Engineer: The target is a WXG100 family type VII secretion target from Planctomycetia, possibly just one domain of it.

Target sequence: MPLDPLNLAPLTDAQNRFRREFNDFARLWQETKQDWRDDRAVQFEREFLAPLGPSLSRFASTLAEFTETLRKSQAAINDTDQRSGELY

Starting minibinder: SSPARPLLLELFPFIAALEVENEEIAIRLTKAAINLIEVVIEVYPEEADSTDELEEAEEEAEEAKKKLPPSIRKIFENNVLPALKKAKKKKKQ

Modelled complex:
């Protein structure tokens, strides 16, 4: 009998939205660079975008790991409950 | 410690420093960055240690707002600041 205690949908929704928005942001920046190629664009990328890459990746990884940890905890709880029920 | 605050502290200056020659491109990049910020803020209450982190993020957002061109500032005010206030309310009990 599955339990209803942990709703992961908000976290998985956020994870999917972040991945989509990150990809859209990266694509838009690559499109921008096709038409904006002067020294200011290079300096802007170096100063502002280069630090963002690691931060965006770290956030995505942390959110994914948090969600996976919760998913594993829920699965372990469900397995224990099912085995207890089978003993009857 | 939450990874949300360091990321917000890098996204706010990015928006404030946009000096792209084409205003349409600047608005598109700002909206794309704001979409990222909104997702980060939505999960922030789950990750933040205290409301102090959210108050600091709100202060940083107010400072970033002062540096924005008028059209970009309005987009920022209408999306980022309300999201931060909502997140603060969720964190408080």
């Amino acid at each position: 009998m599955p339990l209803d205690p942990l709703n992961l949908a908000p976290l998985t929704d956020a994870q999917n939205r972040f991945r989509r928005e990150f990809n859209d942001f990266a694509r838009l920046w690559q499109e921008t660079k096709q038409d904006w190629r002067d020294d200011r664009a290079v300096q802007f990328e170096r100063e502002f975008l280069a630090p963002l890459g690691p931060s965006l990746s770290r956030f995505a990884s942390t959110l994914a790991e948090f969600t996976e940890t919760l998913r594993k905890s829920q699965a372990a709880i469900n397995d224990t409950d099912q085995r207890s029920g089978e003993l009857y | 410690s939450s990874p949300a605050r360091p990321l917000l502290l890098e996204l706010f200056p990015f928006i404030a420093a946009l000096e792209v020659e084409n205003e349409e491109i600047a608005i598109r990049l700002t909206k794309a960055a704001i979409n990222l910020i909104e997702v980060v803020i939505e999960v922030y209450p789950e990750e933040a240690d205290s409301t102090d982190e959210l108050e600091e993020a709100e202060e940083e957002a107010e400072e970033a707002k002062k540096k924005l061109p008028p059209s970009i500032r309005k987009i920022f005010e209408n999306n980022v600041l309300p999201a931060l206030k909502k997140a603060k309310k969720k964190k408080k009990q």

Analyst: Every structure and every effect on binding here is computed rather than measured.

Engineer: The first round makes three replacements in the binder: L18I, E42Y and V43L. Verdict?

Analyst: Strongly detrimental, by prediction. On the second helix, Y42 gives up a salt bridge to target R17 and lies against A14, while binder E38 takes over the bridge. L43 adds target A14 and L63 to its contact with F59. On the first helix, I18 still meets target F44, but binder L7 loses target F18. The larger side chains may shift the fit, though no single replacement can be blamed.

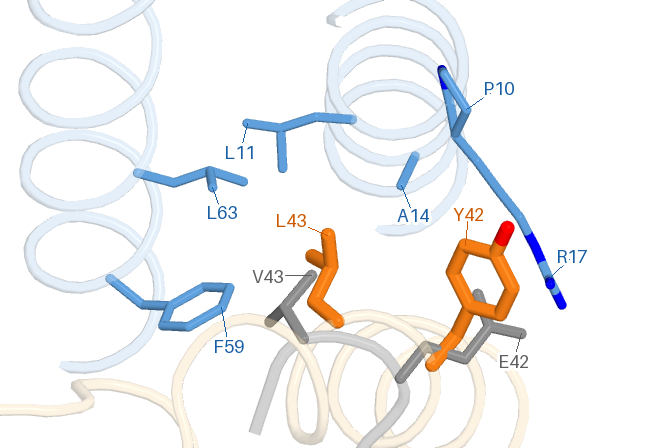
V43L and E42Y near target A14, R17, F59 and L63, with old side chains gray, new ones orange and target residues blue. Only one of the repeated predictions is pictured each time, with dashes for its possible hydrogen bonds; the text goes by what most predictions agree on, which may be fewer bonds.

Engineer: After A17Y, I25T and R28A, does the binder bind more or less avidly?

Analyst: Far less avidly, the prediction says, with no dependable placement on the target. Previously, A17 sat against target F48, I25 against T32, and R28 against L28 while pairing with E31. Losing that packing and charge pair could matter, as could fitting tyrosine into an alanine's space.

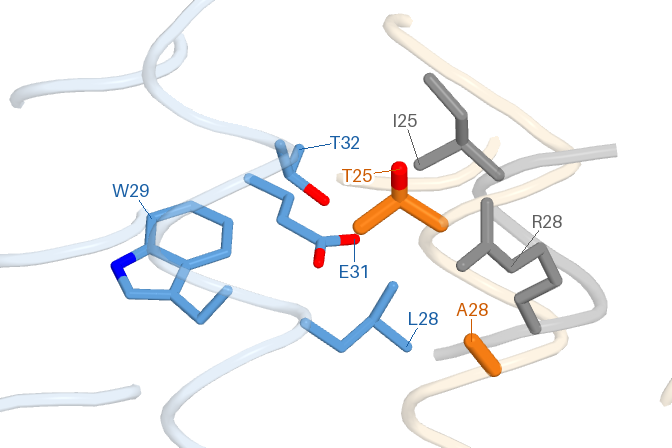
I25T and R28A, overlaid on the earlier design's pose, near target L28, W29, E31 and T32.

Engineer: Give me a call on E46Y: keep, cut, or indifferent?

Analyst: Keep; predicted binding improves, and this becomes the incumbent. The glutamate, on the second helix, had no lasting contact. Tyrosine reaches target L3 and L11, so its ring probably helps by covering hydrophobic surface that the acid left unused.

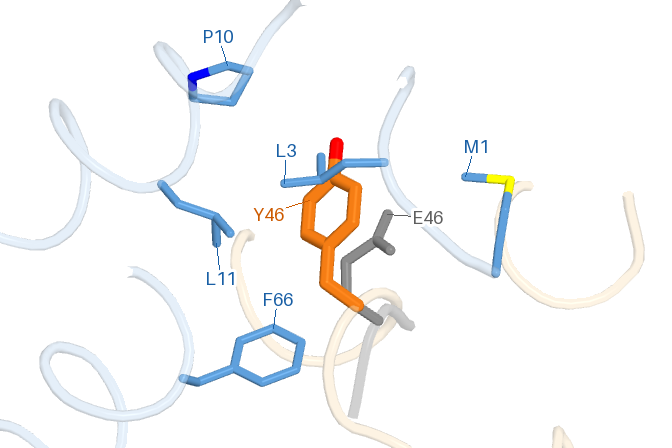
E46Y with target M1, L3, P10, L11 and F66.

Engineer: Verdict on K91P?

Analyst: Detrimental in the model. The lysine, on the fourth helix, only grazed target M1, and proline makes no stable contact. So small a loss hardly explains the result; proline may instead disturb the helix.

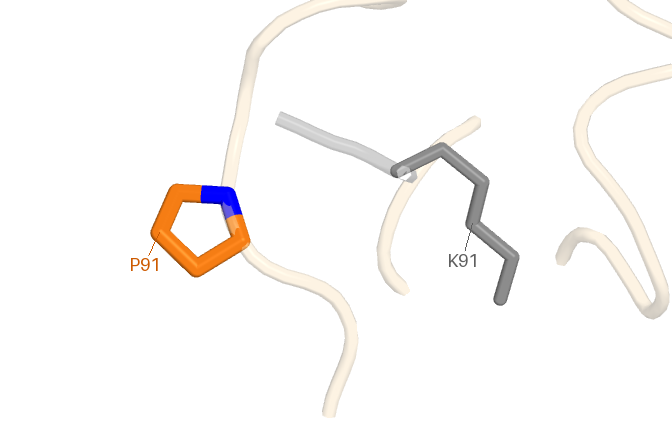
K91P, with the old binder overlaid on the new pose and no target residue near enough to draw.

Engineer: With E10P, L11I and L36S, is binding more or less avid?

Analyst: Much less avid, as modelled, and the binder's position becomes uncertain. E10 had hydrogen-bonded to target S55, binder L11 met L52, and L36 lay among target F18, E21, F22, F25 and L56. Proline could distort the first helix, and serine offers little to an aromatic patch, but their effects can't be separated.

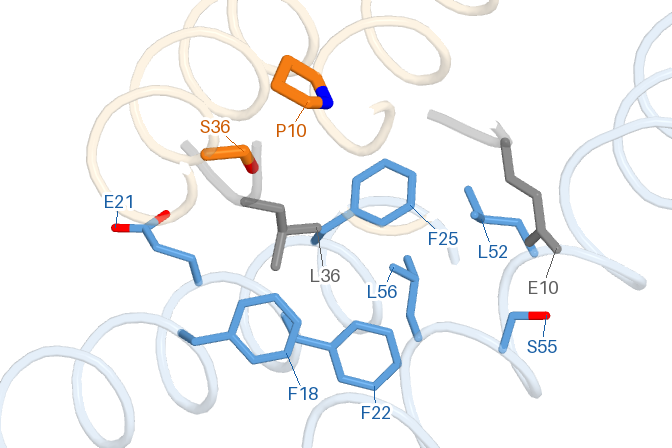
L36S and E10P with target F18, F22, F25, S55 and L56.

Engineer: Your call on P6K, I25R and E47L?

Analyst: Keep; computed binding improves, and all three enter the incumbent. Where isoleucine met target T32, R25 also lies along E31 and forms a salt bridge with D35. At the end of the second helix, L47 adds target F59 to the F66 contact that glutamate had. Both suit their surroundings: a positive charge beside acids, a hydrocarbon beside rings. K6 brings a like charge near target R58, where proline had no regular partner, so it may just be a passenger.

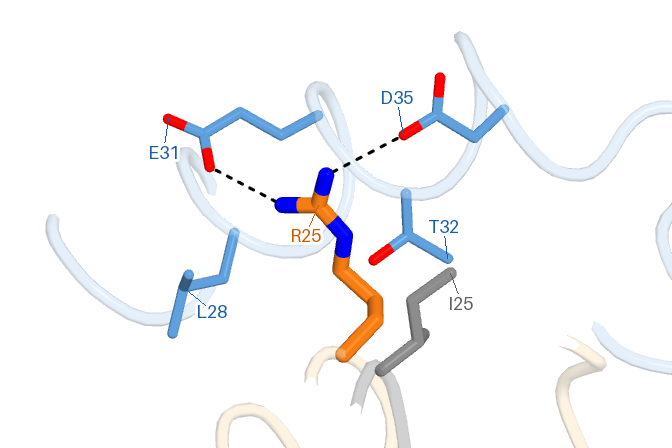
I25R with target L28, E31, T32 and D35.

Engineer: Verdict on E10A, L11Y and Y46P?

Analyst: Heavily detrimental, the model suggests. A10 loses the hydrogen bond to target S55 and the contact with P51, while Y11 stays on target L52. P46 retains target L3 and F66 but loses target L11, and may strain its helix. Several of these changes could contribute.

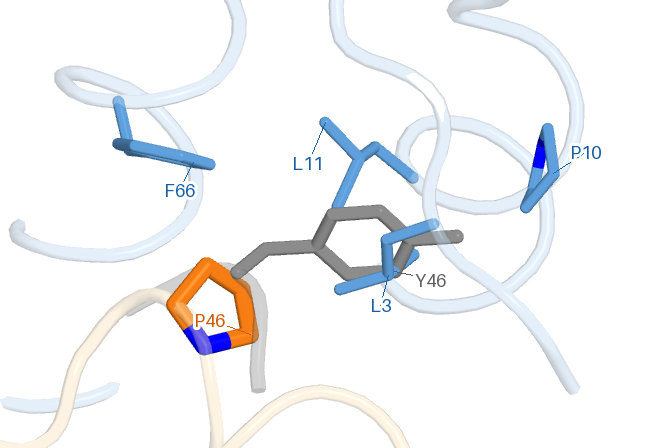
Y46P with target L3, P10, L11 and F66.

Engineer: Does A33S make binding more or less avid?

Analyst: Apparently neither; predicted binding is about the same, so the incumbent stays. Alanine and serine both just brush target F25 from the second helix, which probably leaves the added hydroxyl little to affect.

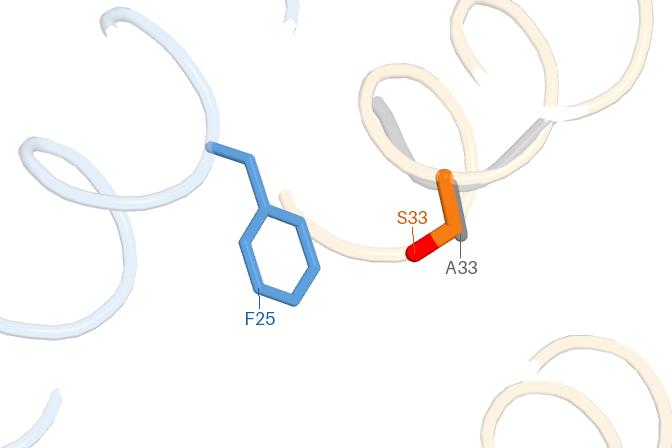
A33S beside target F25.

Engineer: Keep, cut, or indifferent on L36V?

Analyst: Indifferent; modelled binding is flat, and leucine stays. Valine holds target F18 and E21 but no longer reaches F22, F25 or L56. Despite leucine's broad contacts, a shorter hydrophobic side chain seems sufficient here.

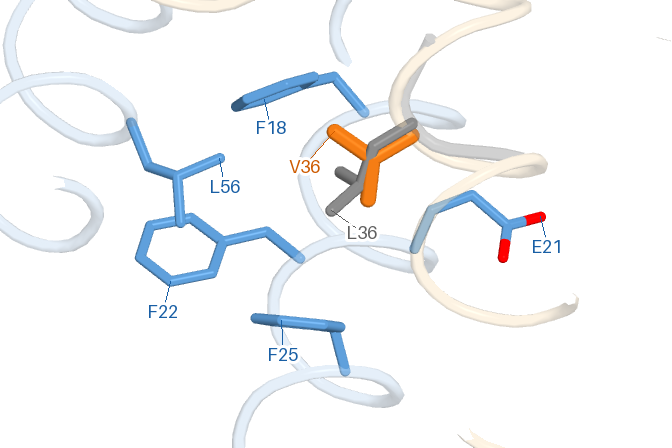
L36V with target F18, E21, F22, F25 and L56.

Engineer: Verdict on L29I?

Analyst: Neutral by prediction, and not adopted. Both isomers rest against target L28, W29 and T32 from the second helix, suggesting that this patch accepts either branching pattern.

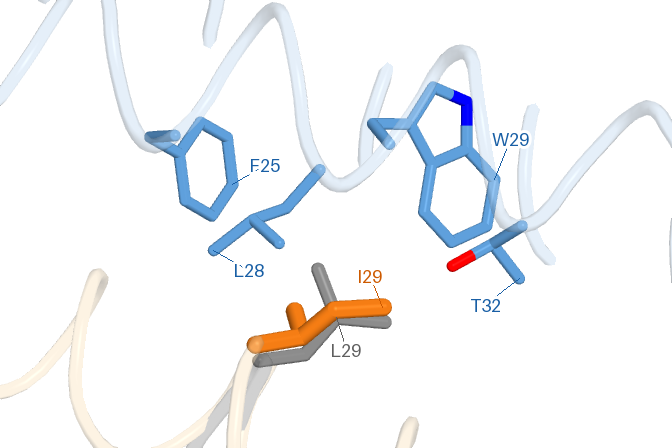
L29I with target F25, L28, W29 and T32.

Engineer: After A17I, L36T and L47N, is binding more or less avid?

Analyst: Far less avid, it appears from the model. I17 adds target F44 to F48, but T36 keeps only target F18, and N47 leaves F59 and F66, merely skimming T62. Binder F14 also loses target L52. Since valine was tolerated at 36, shortening there is an unlikely explanation by itself. Polar groups facing aromatic surfaces may be the trouble, though I17 could contribute.

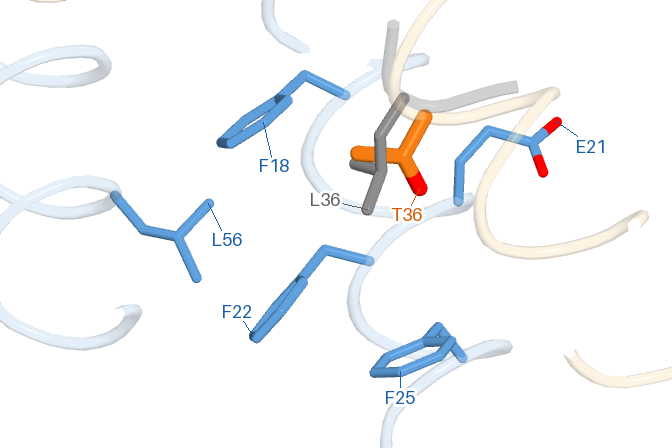
L36T with target F18, E21, F22, F25 and L56.

Engineer: Your call on L7F, V20F and V40T?

Analyst: Cut; predicted binding worsens sharply. F7 adds target L52 to leucine's contacts with F18, S55, L56 and F59, yet binder F14 loses L52. F20 loses valine's contact with target W36, and T40 stays on F59 with a more polar side chain. The ring at 7 might displace its neighbours, but that is not tested alone.

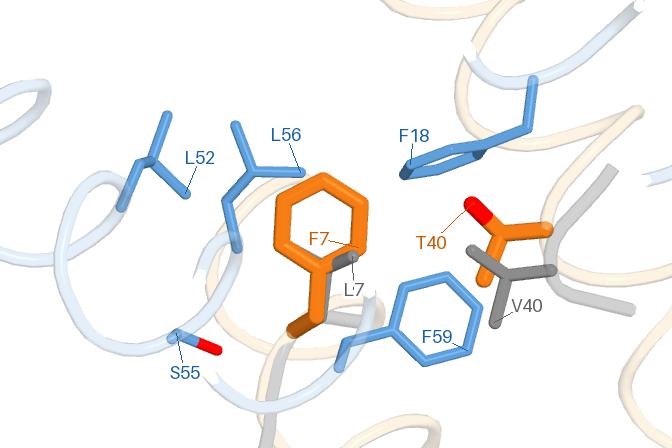
L7F and V40T with target F18, L52, S55, L56 and F59.

Engineer: Verdict on V39I and V40L?

Analyst: Detrimental, as computed. I39 keeps target A14, R17 and F18 and adds E21, while L40 still meets F59. The contacts offer no clear cause; this stretch of the second helix may have little room for extra bulk.

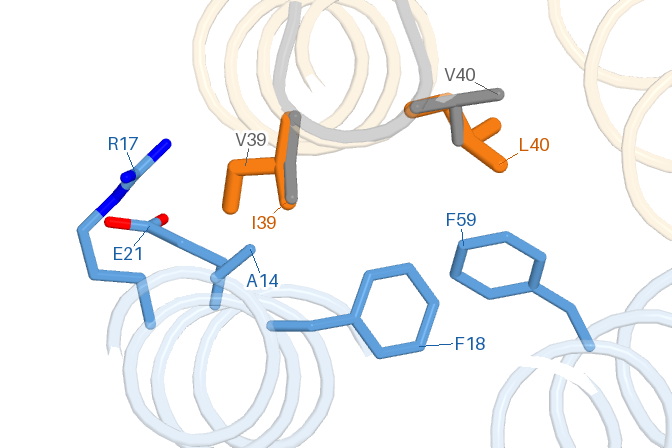
V39I and V40L with target A14, R17, F18, E21 and F59.

Engineer: More or less avid with E42D?

Analyst: Neither, the prediction indicates, so glutamate stays. The shorter aspartate preserves the salt bridge to target R17, whose long, flexible side chain can presumably meet either acid.

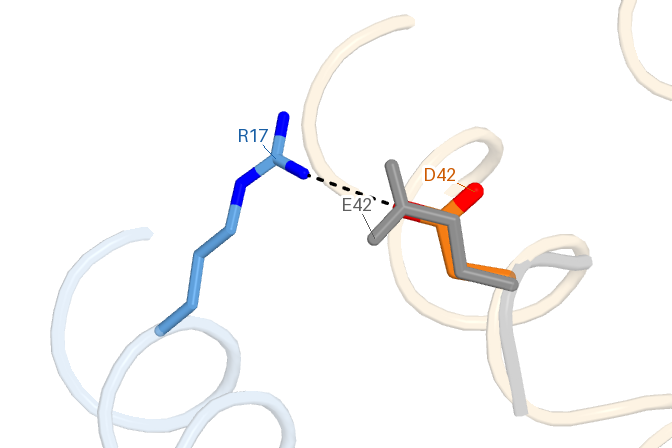
E42D beside target R17.

Engineer: Give me a call on V39T and P69S.

Analyst: Keep; binding is expected to improve, and the pair joins the incumbent. Threonine is about valine's size and still lies against target A14 and F18, but it also hydrogen-bonds to target R17 and E21. Binder V40 regains target F18. Position 69, in a loop, has no consistent target contact either way. T39 is therefore the likelier cause, although it isn't isolated.

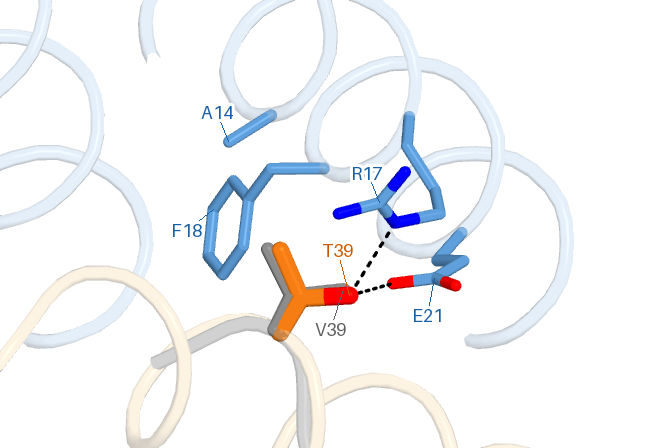
V39T with target A14, R17, F18 and E21.

Engineer: Verdict on L47Q?

Analyst: Detrimental in the prediction. Glutamine keeps target F59 but loses F66. Elsewhere, binder L36 loses target L56, and T39 loses its hydrogen bond to target E21. This lone replacement supports the inference that the aromatic patch prefers a hydrophobic partner, consistent with the rounds involving glutamate and asparagine at 47.

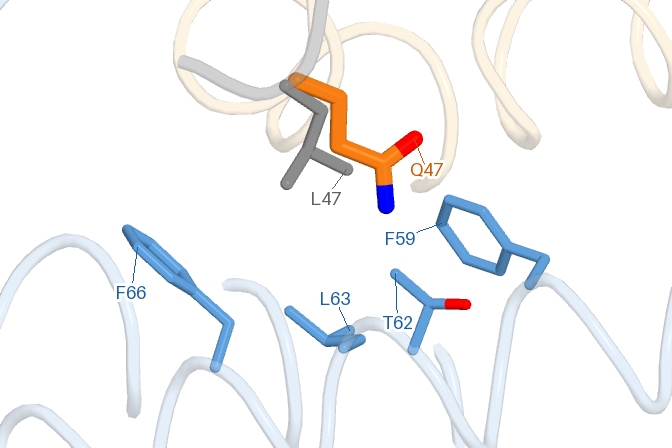
L47Q with target F59, T62, L63 and F66.

Engineer: After R5K and A26F, is binding more or less avid?

Analyst: Neither; computed binding looks unchanged, and the incumbent stays. Position 5 has no settled contact with either side chain. F26 reaches target T32 and W36, which alanine did not, but the contacts don't reveal why that brings no gain.

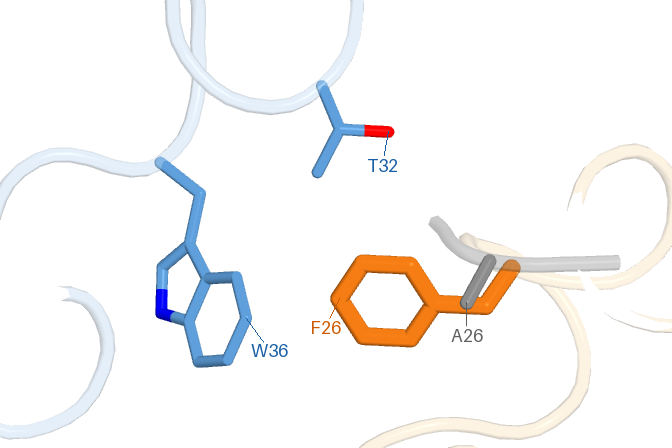
A26F with target T32 and W36.

Engineer: Which design comes out best overall?

Analyst: The one carrying P6K, I25R, V39T, E46Y, E47L and P69S. It is predicted to bind far better than the start, with a confidently modelled interface.

Final sequence: SSPARKLLLELFPFIAALEVENEERAIRLTKAAINLIETVIEVYPYLADSTDELEEAEEEAEEAKKKLSPSIRKIFENNVLPALKKAKKKKKQ

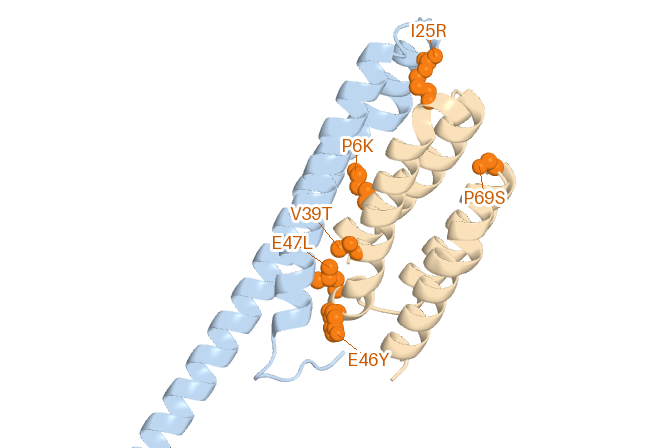
The final complex, with the target pale blue, the binder pale orange and side chains that differ from the start as orange spheres.

Engineer: What does this target want from a binder?

Analyst: The predictions favor two helices presenting hydrophobic side chains to a surface rich in phenylalanine and leucine. On the first, binder L7 covers target F18, L56 and F59, while F14 meets F25, F44, L49 and L52, flanked by binder L11, A17 and L18. On the second, they favor leucine or isoleucine at 29, leucine or valine at 36, and retaining valines at 40 and 43. Single replacements give the clearest support to tyrosine at 46, against target L3 and L11, and leucine at 47, against F59 and F66.

Around that core, the favored design matches polar partners: binder E10 with target S55, R25 with D35, R28 with E31, and either acid at 42 with R17. At 39, a compact threonine supplies both packing and hydrogen bonds.

The predictions argue against new prolines within helices and polar side chains at 47. More tentatively, because those replacements came in groups, they discourage polar residues at 36 and extra bulk at 7, 17, 39, 40 and 43. Touching more of the target does not by itself make for better predicted binding.